# Tuning a nanobody against an Aspergillus ABM domain-containing protein

Target sequence: MSSDAIYNIVKLVPKPGKYDEVVEAFAALAKHIETHEPKTQIYFAIRPEGTDELIIVEKYTDAANLKEHALTQEFKNFSRRLAPCLAQPPEMKRSKFLTGFDGRSKI

Starting nanobody, numbered sequentially along its chain: QLQLVESGGGLVQAGGSMRLSCAASGTFDVLEMGWHRQAPGKQRELVAKIFGENTKYDDSVKGRFTISRDNTKNTVYLQMNSLKVEDTAVYYCAARTMSDFGTPYWGQGTQVTVSS

All structures here, and all verdicts on whether a swap helps, harms or preserves binding, are computed rather than measured.

## 1. F101M

The starting nanobody is the first template, the best design so far. What happens if its F101, which rests on target P89 and P90 from CDR3, becomes methionine?

The swap is computed to be neutral and is not kept. M101 touches only P90, which suggests that neither the aromatic ring nor its contact with P89 is essential.

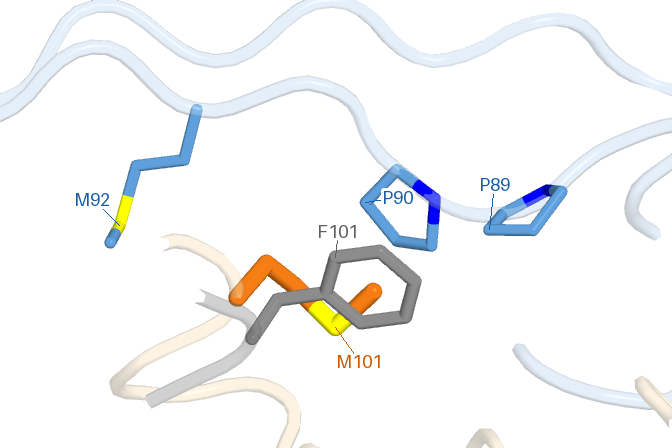
F101M beside target P89, P90 and M92, with the old side chain gray, the new one orange and target residues blue. Only one of the repeated predictions is pictured each time, with dashes for its possible hydrogen bonds; the discussion ignores those that don't recur across predictions.

## 2. F51N

In CDR2, F51 lies against target loop residues L86, Q88 and P89. How does a small, polar asparagine fare there?

It is computed to be unfavorable, so the template stays. The variant cannot be placed reliably on the target, but the loss of a broad nonpolar face is a plausible cause.

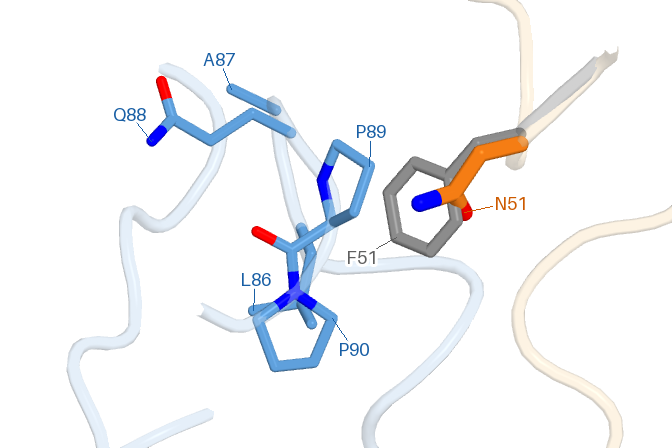
F51N laid onto the template's pose, near target L86, Q88 and P89.

## 3. G52N

Next door, the binder's G52 makes no lasting contact with the target. What does asparagine do here?

This swap is computed to be favorable, and N52 joins the template. It hydrogen-bonds to the backbone of target A83, near the end of a helix. Backbone groups at helix ends often lack partners, which may explain why an amide suits this spot.

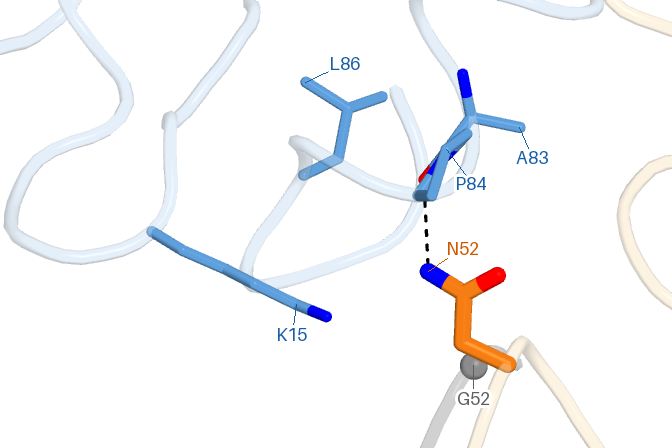
G52N with target K15, A83, P84 and L86.

## 4. S99A and F101A

In CDR3, S99 touches target A70 and F75 and hydrogen-bonds through its backbone to R94, while F101 covers target P89 and P90. What if both shrink to alanine?

Together they are computed to be favorable, and both are carried forward. A99 retains target F75 and the bond to R94, which needs no serine hydroxyl. A101 meets target P90 and M92. Small side chains may let the loop settle more comfortably, though neither swap can be credited alone.

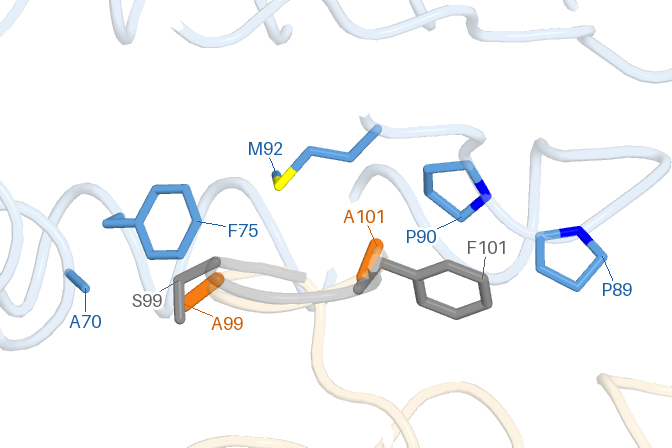
S99A and F101A among target A70, F75, P89, P90 and M92.

## 5. L31W

L31, in CDR1, sits against target A83 and P90. How does the much larger tryptophan compare?

The result is computed to be unfavorable, and leucine stays. W31 reaches target S79, L82, L86 and P90, but in CDR3, M98 leaves target S79, A99 leaves F75, and D100 loses a salt bridge to R94. The ring probably crowds a surface that CDR3 already uses.

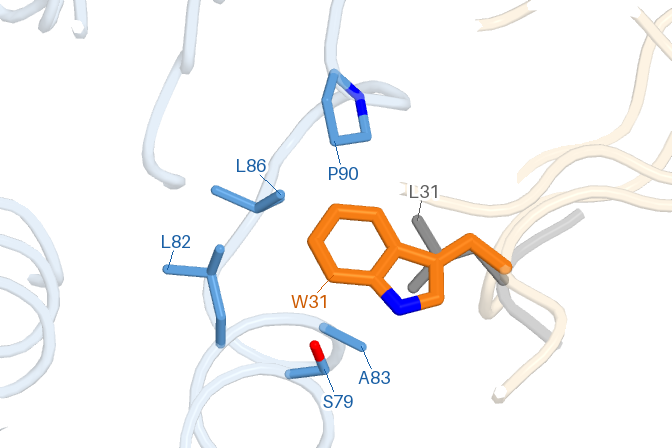
L31W against target S79, L82, A83, L86 and P90.

## 6. D29V and G102N

The binder's D29 leans on target R80 and forms a salt bridge with it, while its G102 only grazes target M92. What comes of valine at 29 and asparagine at 102?

The pair is computed to be about neutral, leaving the template unchanged. V29 touches target S79, and N102 lies against target M92 and hydrogen-bonds to its backbone. These gains may be offset by the loss of the salt bridge and of A99's contact with target F75.

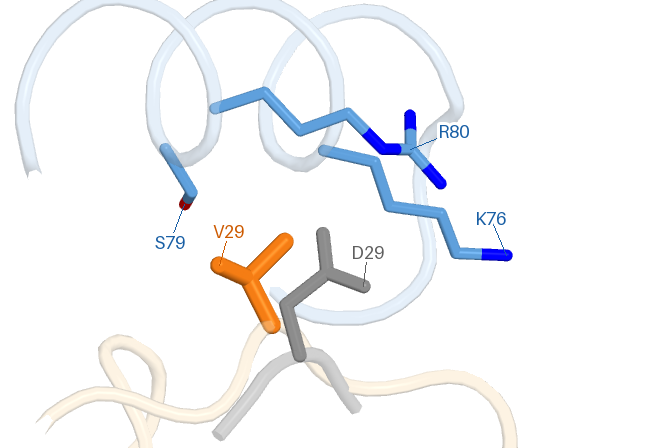
D29V near target K76, S79 and R80.

## 7. F28E and N52R

F28 in CDR1 contacts target A70 and L71, and N52 bonds to the target backbone at A83 and L86. What if both binder residues become charged?

The combination is computed to be unfavorable and is dropped. E28 finds no steady partner, R52 rests on target A83 and P84 without the hydrogen bonds, and binder L31 slips off A83. Losing those bonds is a likely cost, although the two swaps are not tested apart.

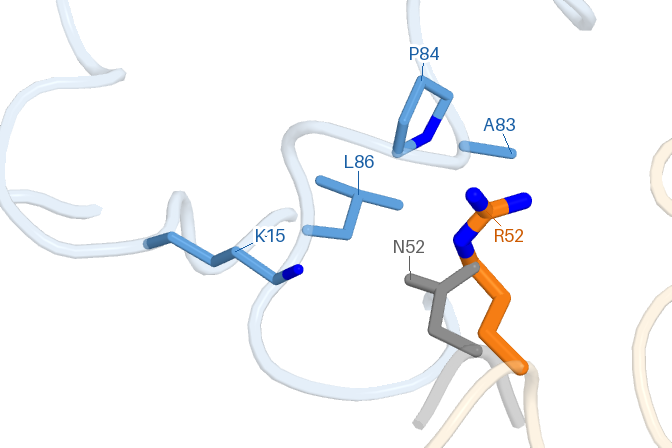
N52R beside target K15, A83, P84 and L86.

## 8. F51W and N54P

Binder F51 covers target L86, Q88 and P89, and N54 hydrogen-bonds to the backbone of target A87. How does CDR2 take a tryptophan and a proline?

They are computed to be strongly unfavorable, and neither is kept. W51 touches the same residues as before, but P54 cannot donate a hydrogen bond and loses contact. Binder L31 also parts from target A83, N52 from the L86 backbone, and E53 from its salt bridge with K15. Extra bulk, proline's rigidity or both may distort the loop.

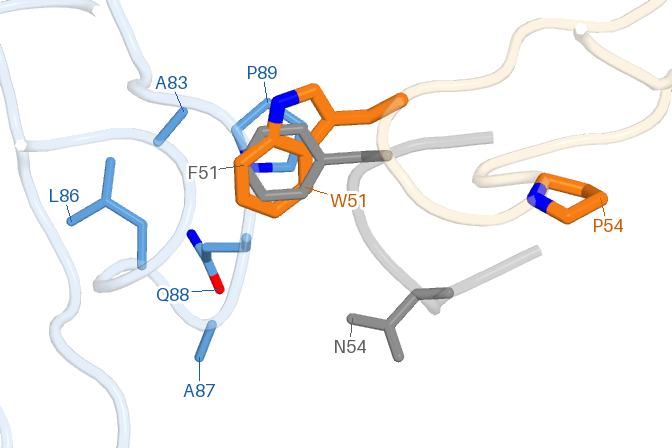
F51W and N54P along target L86, A87, Q88 and P89.

## 9. F28I and A101W

The template's F28 touches target A70 and L71, and its A101 touches target P90 and M92. What follows from isoleucine at the first position and tryptophan at the second?

This variant is computed to be unfavorable, so the template holds. Neither new side chain stays in contact with the target, and binder A99 and D100 lose target F75 and the R94 salt bridge, respectively. Tryptophan may fit CDR3 poorly, though its share of the cost is unknown.

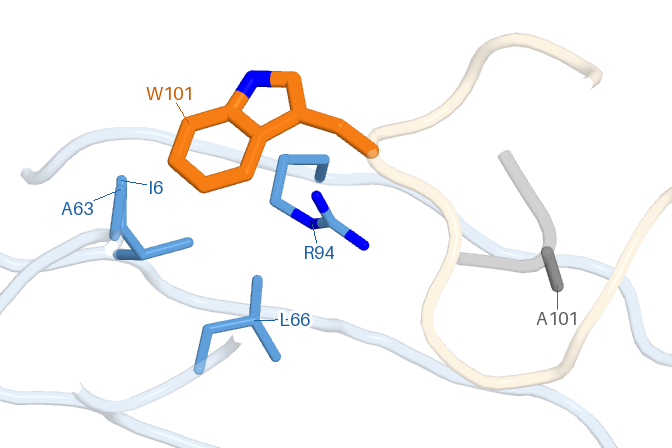
A101W with the template laid onto the new pose, near target I6, A63, L66 and R94.

## 10. F28D and D29V

Binder F28 lies on target A70 and L71, and D29 pairs with target R80. What happens when aspartate takes position 28 and valine takes 29?

The double swap is computed to be favorable and becomes the template. D28 has no steady contact, while V29 nestles against target helix residues K76, S79 and R80. Valine may suit the nonpolar stems of lysine and arginine. Yet D29V was also part of the neutral pair in trial 6, so its fit seems to depend on the accompanying swap.

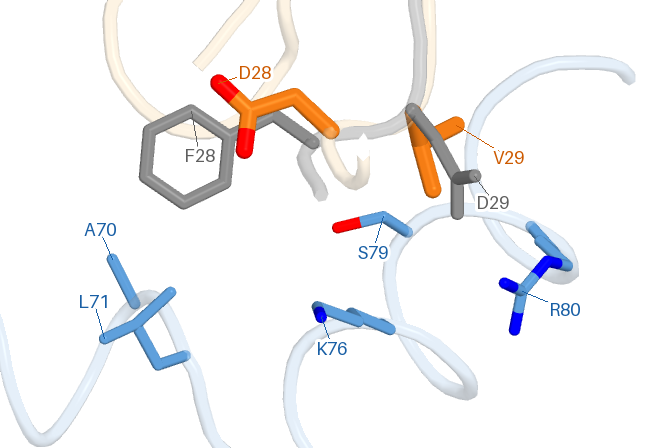
F28D and D29V with target A70, L71, K76, S79 and R80.

## 11. V29F

With binder V29 now against target K76, S79 and R80, what does a larger nonpolar side chain bring?

Phenylalanine is computed to be unfavorable, and valine remains. F29 touches target S79, R80 and A83, further along the helix, and binder D100 loses its salt bridge to target R94. The ring may nudge the nanobody enough to disturb CDR3.

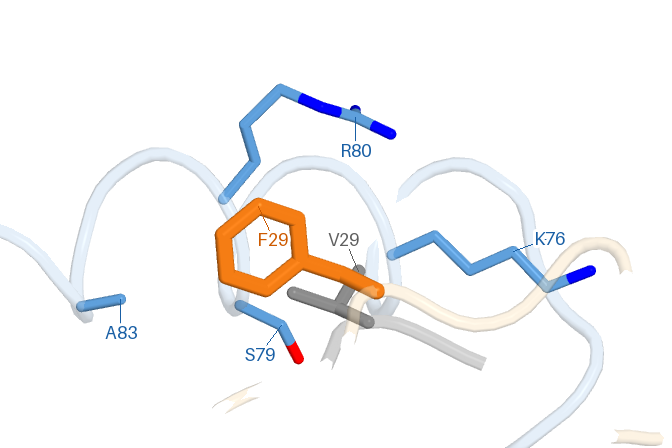
V29F beside target K76, S79, R80 and A83.

## 12. V29I and F51V

The binder's V29 meets target K76, S79 and R80, and its F51 now spans target L86 through P89. What if the first grows to isoleucine while the second shrinks to valine?

The outcome is computed to be highly unfavorable, and the template stands. I29 keeps only target S79, V51 keeps only Q88 and P89, and binder A99 loses its backbone bond to R94. Valine is probably too short to cover the target loop, though isoleucine may add to the damage.

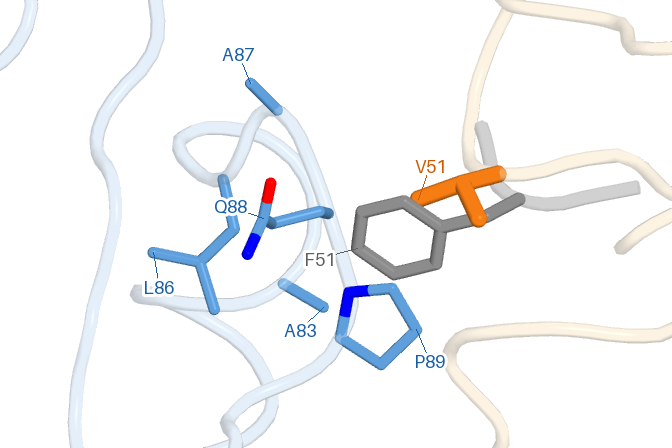
F51V near target A83, L86, A87, Q88 and P89.

## 13. F51N and M98K

F51 lies across target L86 through P89, and M98 in CDR3 fits against target F75, S79, L82 and A83. How do asparagine and lysine serve in their places?

The two are computed to be strongly unfavorable and are discarded. No dependable pose emerges, so there are no contacts to interpret. F51N was already costly alone on an earlier template, and lysine may worsen matters by bringing a charge to a largely nonpolar patch.

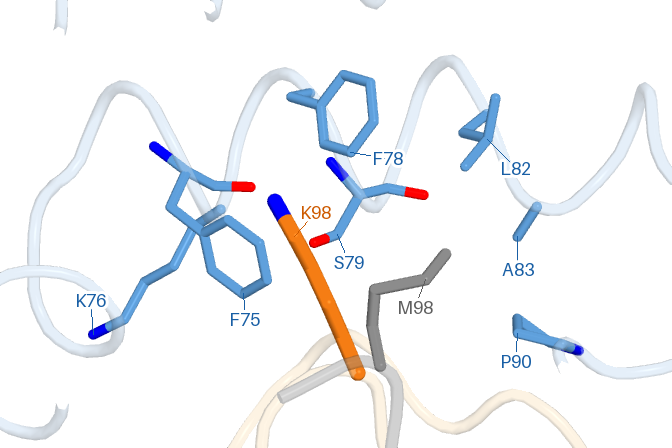
M98K laid onto the template's pose, among target F75, S79, L82 and A83.

## 14. A99M

The binder's A99 touches target F75 and bonds through its backbone to R94. What does the longer reach of methionine do?

It is computed to be unfavorable, so alanine is retained. M99 preserves both interactions and adds target L66 and A70, but the salt bridge from binder D100 to target R94 disappears. The added contact apparently fails to repay the disturbance next door.

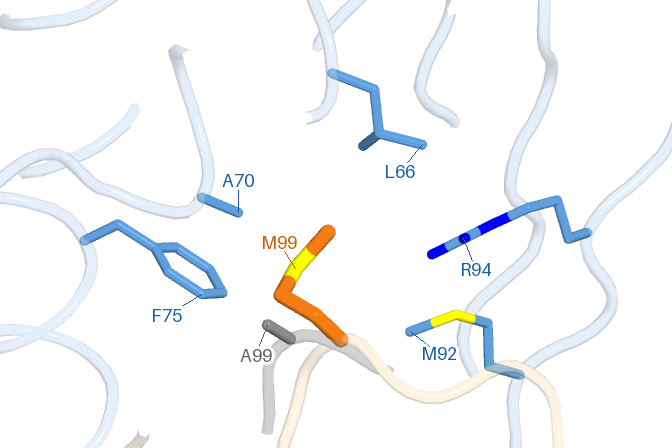
A99M with target L66, A70, F75, M92 and R94.

## 15. F51T

What happens when binder F51, spread over target L86 through P89, becomes threonine with no other swap?

This one change is computed to be highly unfavorable, and F51 stays. T51 makes no lasting contact and the nanobody shifts, separating its V29 from target R80, its E32 from P89 and its N52 from the A83 backbone. Such scattered losses suggest that the phenyl ring positions the whole binder.

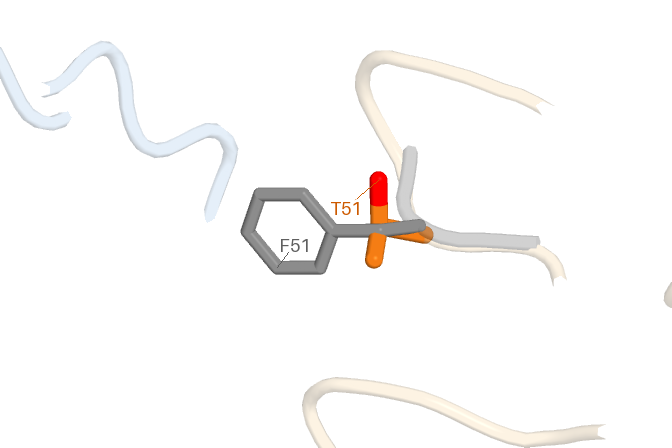
F51T with the template laid onto the new pose and no target residue close enough to draw.

## 16. E32W

E32, in CDR1, rests on target P89. Aromatic rings often stack on proline, so how does tryptophan fare?

The swap is computed to be strongly unfavorable and is not adopted. W32 still touches P89, while binder D100 loses its salt bridge with target R94. These contacts alone do not explain so large a drop.

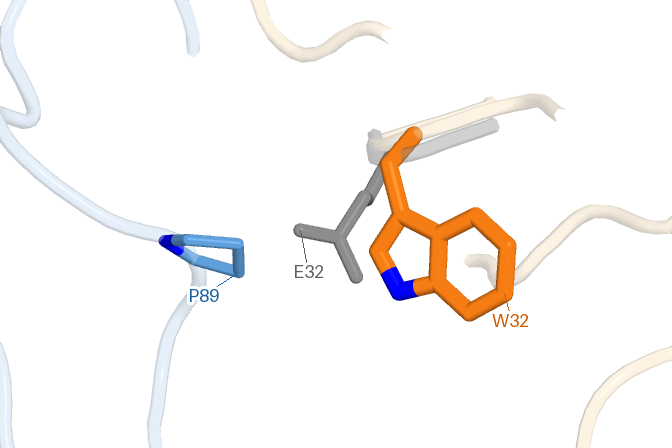
E32W next to target P89.

## 17. T27V

The binder's T27 only brushes target K76. What if valine replaces its hydroxyl with a methyl group?

The effect is computed to be neutral, and the template keeps threonine. V27 has no steady contact. Binder D28 gains a salt bridge to target R80 while V29 loses target K76, changes that may roughly cancel.

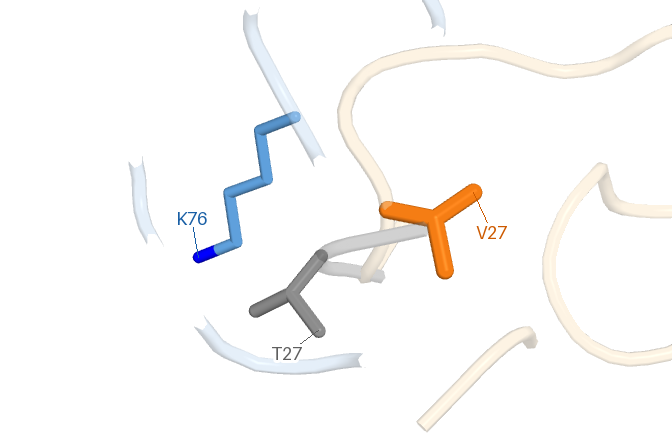
T27V near target K76.

## 18. T27K and D100S

Binder T27 skims target K76, and D100 forms a salt bridge with target R94. What do lysine at 27 and serine at 100 change?

The pair is computed to be unfavorable and is set aside. K27 hardly reaches K76, and S100 makes only glancing contact with R94. The missing salt bridge is a likely cause, though repulsion between the lysines could contribute.

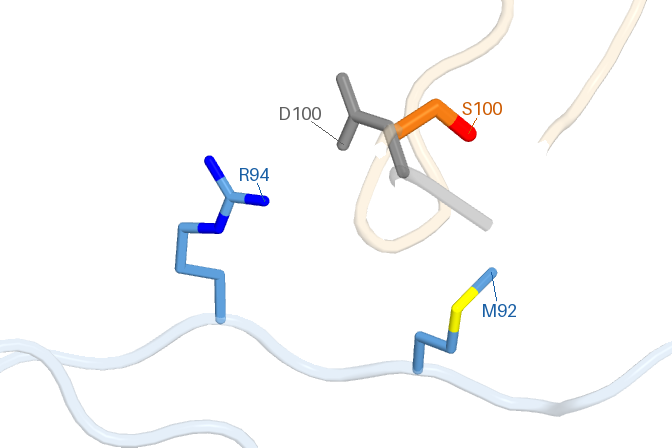
D100S beside target M92 and R94.

## 19. M98E and D100G

M98 lies on target F75, S79, L82 and A83, while D100 pairs with target R94. What if CDR3 carries its negative charge at 98 instead, with glycine at 100?

This arrangement is computed to be unfavorable, so the template is unchanged. E98 holds only target F75 and S79, G100 just grazes M92, and binder A99 loses its backbone bond to R94. Reduced nonpolar contact and the loss of both links to R94 could each play a part.

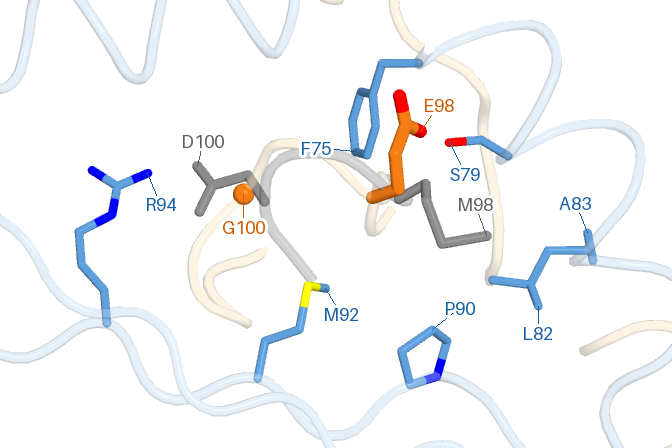
M98E and D100G among target F75, S79, L82, A83, M92 and R94.

## What the predictions favor

The best design overall is the template from trial 10: QLQLVESGGGLVQAGGSMRLSCAASGTDVVLEMGWHRQAPGKQRELVAKIFNENTKYDDSVKGRFTISRDNTKNTVYLQMNSLKVEDTAVYYCAARTMADAGTPYWGQGTQVTVSS

It carries F28D, D29V, G52N, S99A and F101A. It is computed to be far more favorable than the start, and its interface is predicted with moderate confidence.

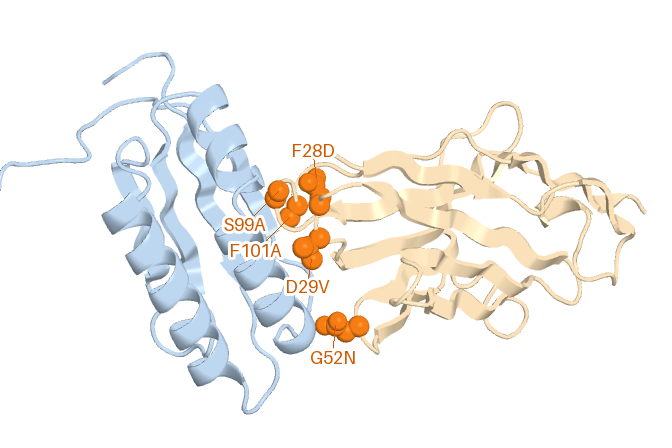
The whole final complex, with the target pale blue, the binder pale orange and side chains that differ from the start as orange spheres.

The predictions favor nonpolar side chains of the appropriate size at the center of the interface. Binder F51 covers target L86 through P89, and every variant that replaces it fares worse. Binder M98 lies on the target helix between F75 and A83, with a compact valine at 29 against target K76, S79 and R80, and leucine at 31 against target A83 and P90. Alanines at binder 99 and 101 are favored as a pair.

Around these, the models favor specific polar links. Binder N52 and N54 bond to the target backbone at A83, L86 and A87. The binder's acidic E53 and D100 pair with target K15 and R94, and the backbone of its A99 also holds R94.

The predictions argue against extra bulk at binder positions 29, 31, 32 and 99, where the single swaps tried each cost the salt bridge to target R94, even when they add contacts. On the less direct evidence of paired swaps, they also discourage a charge at binder 98 and the removal of its N52, N54 or D100.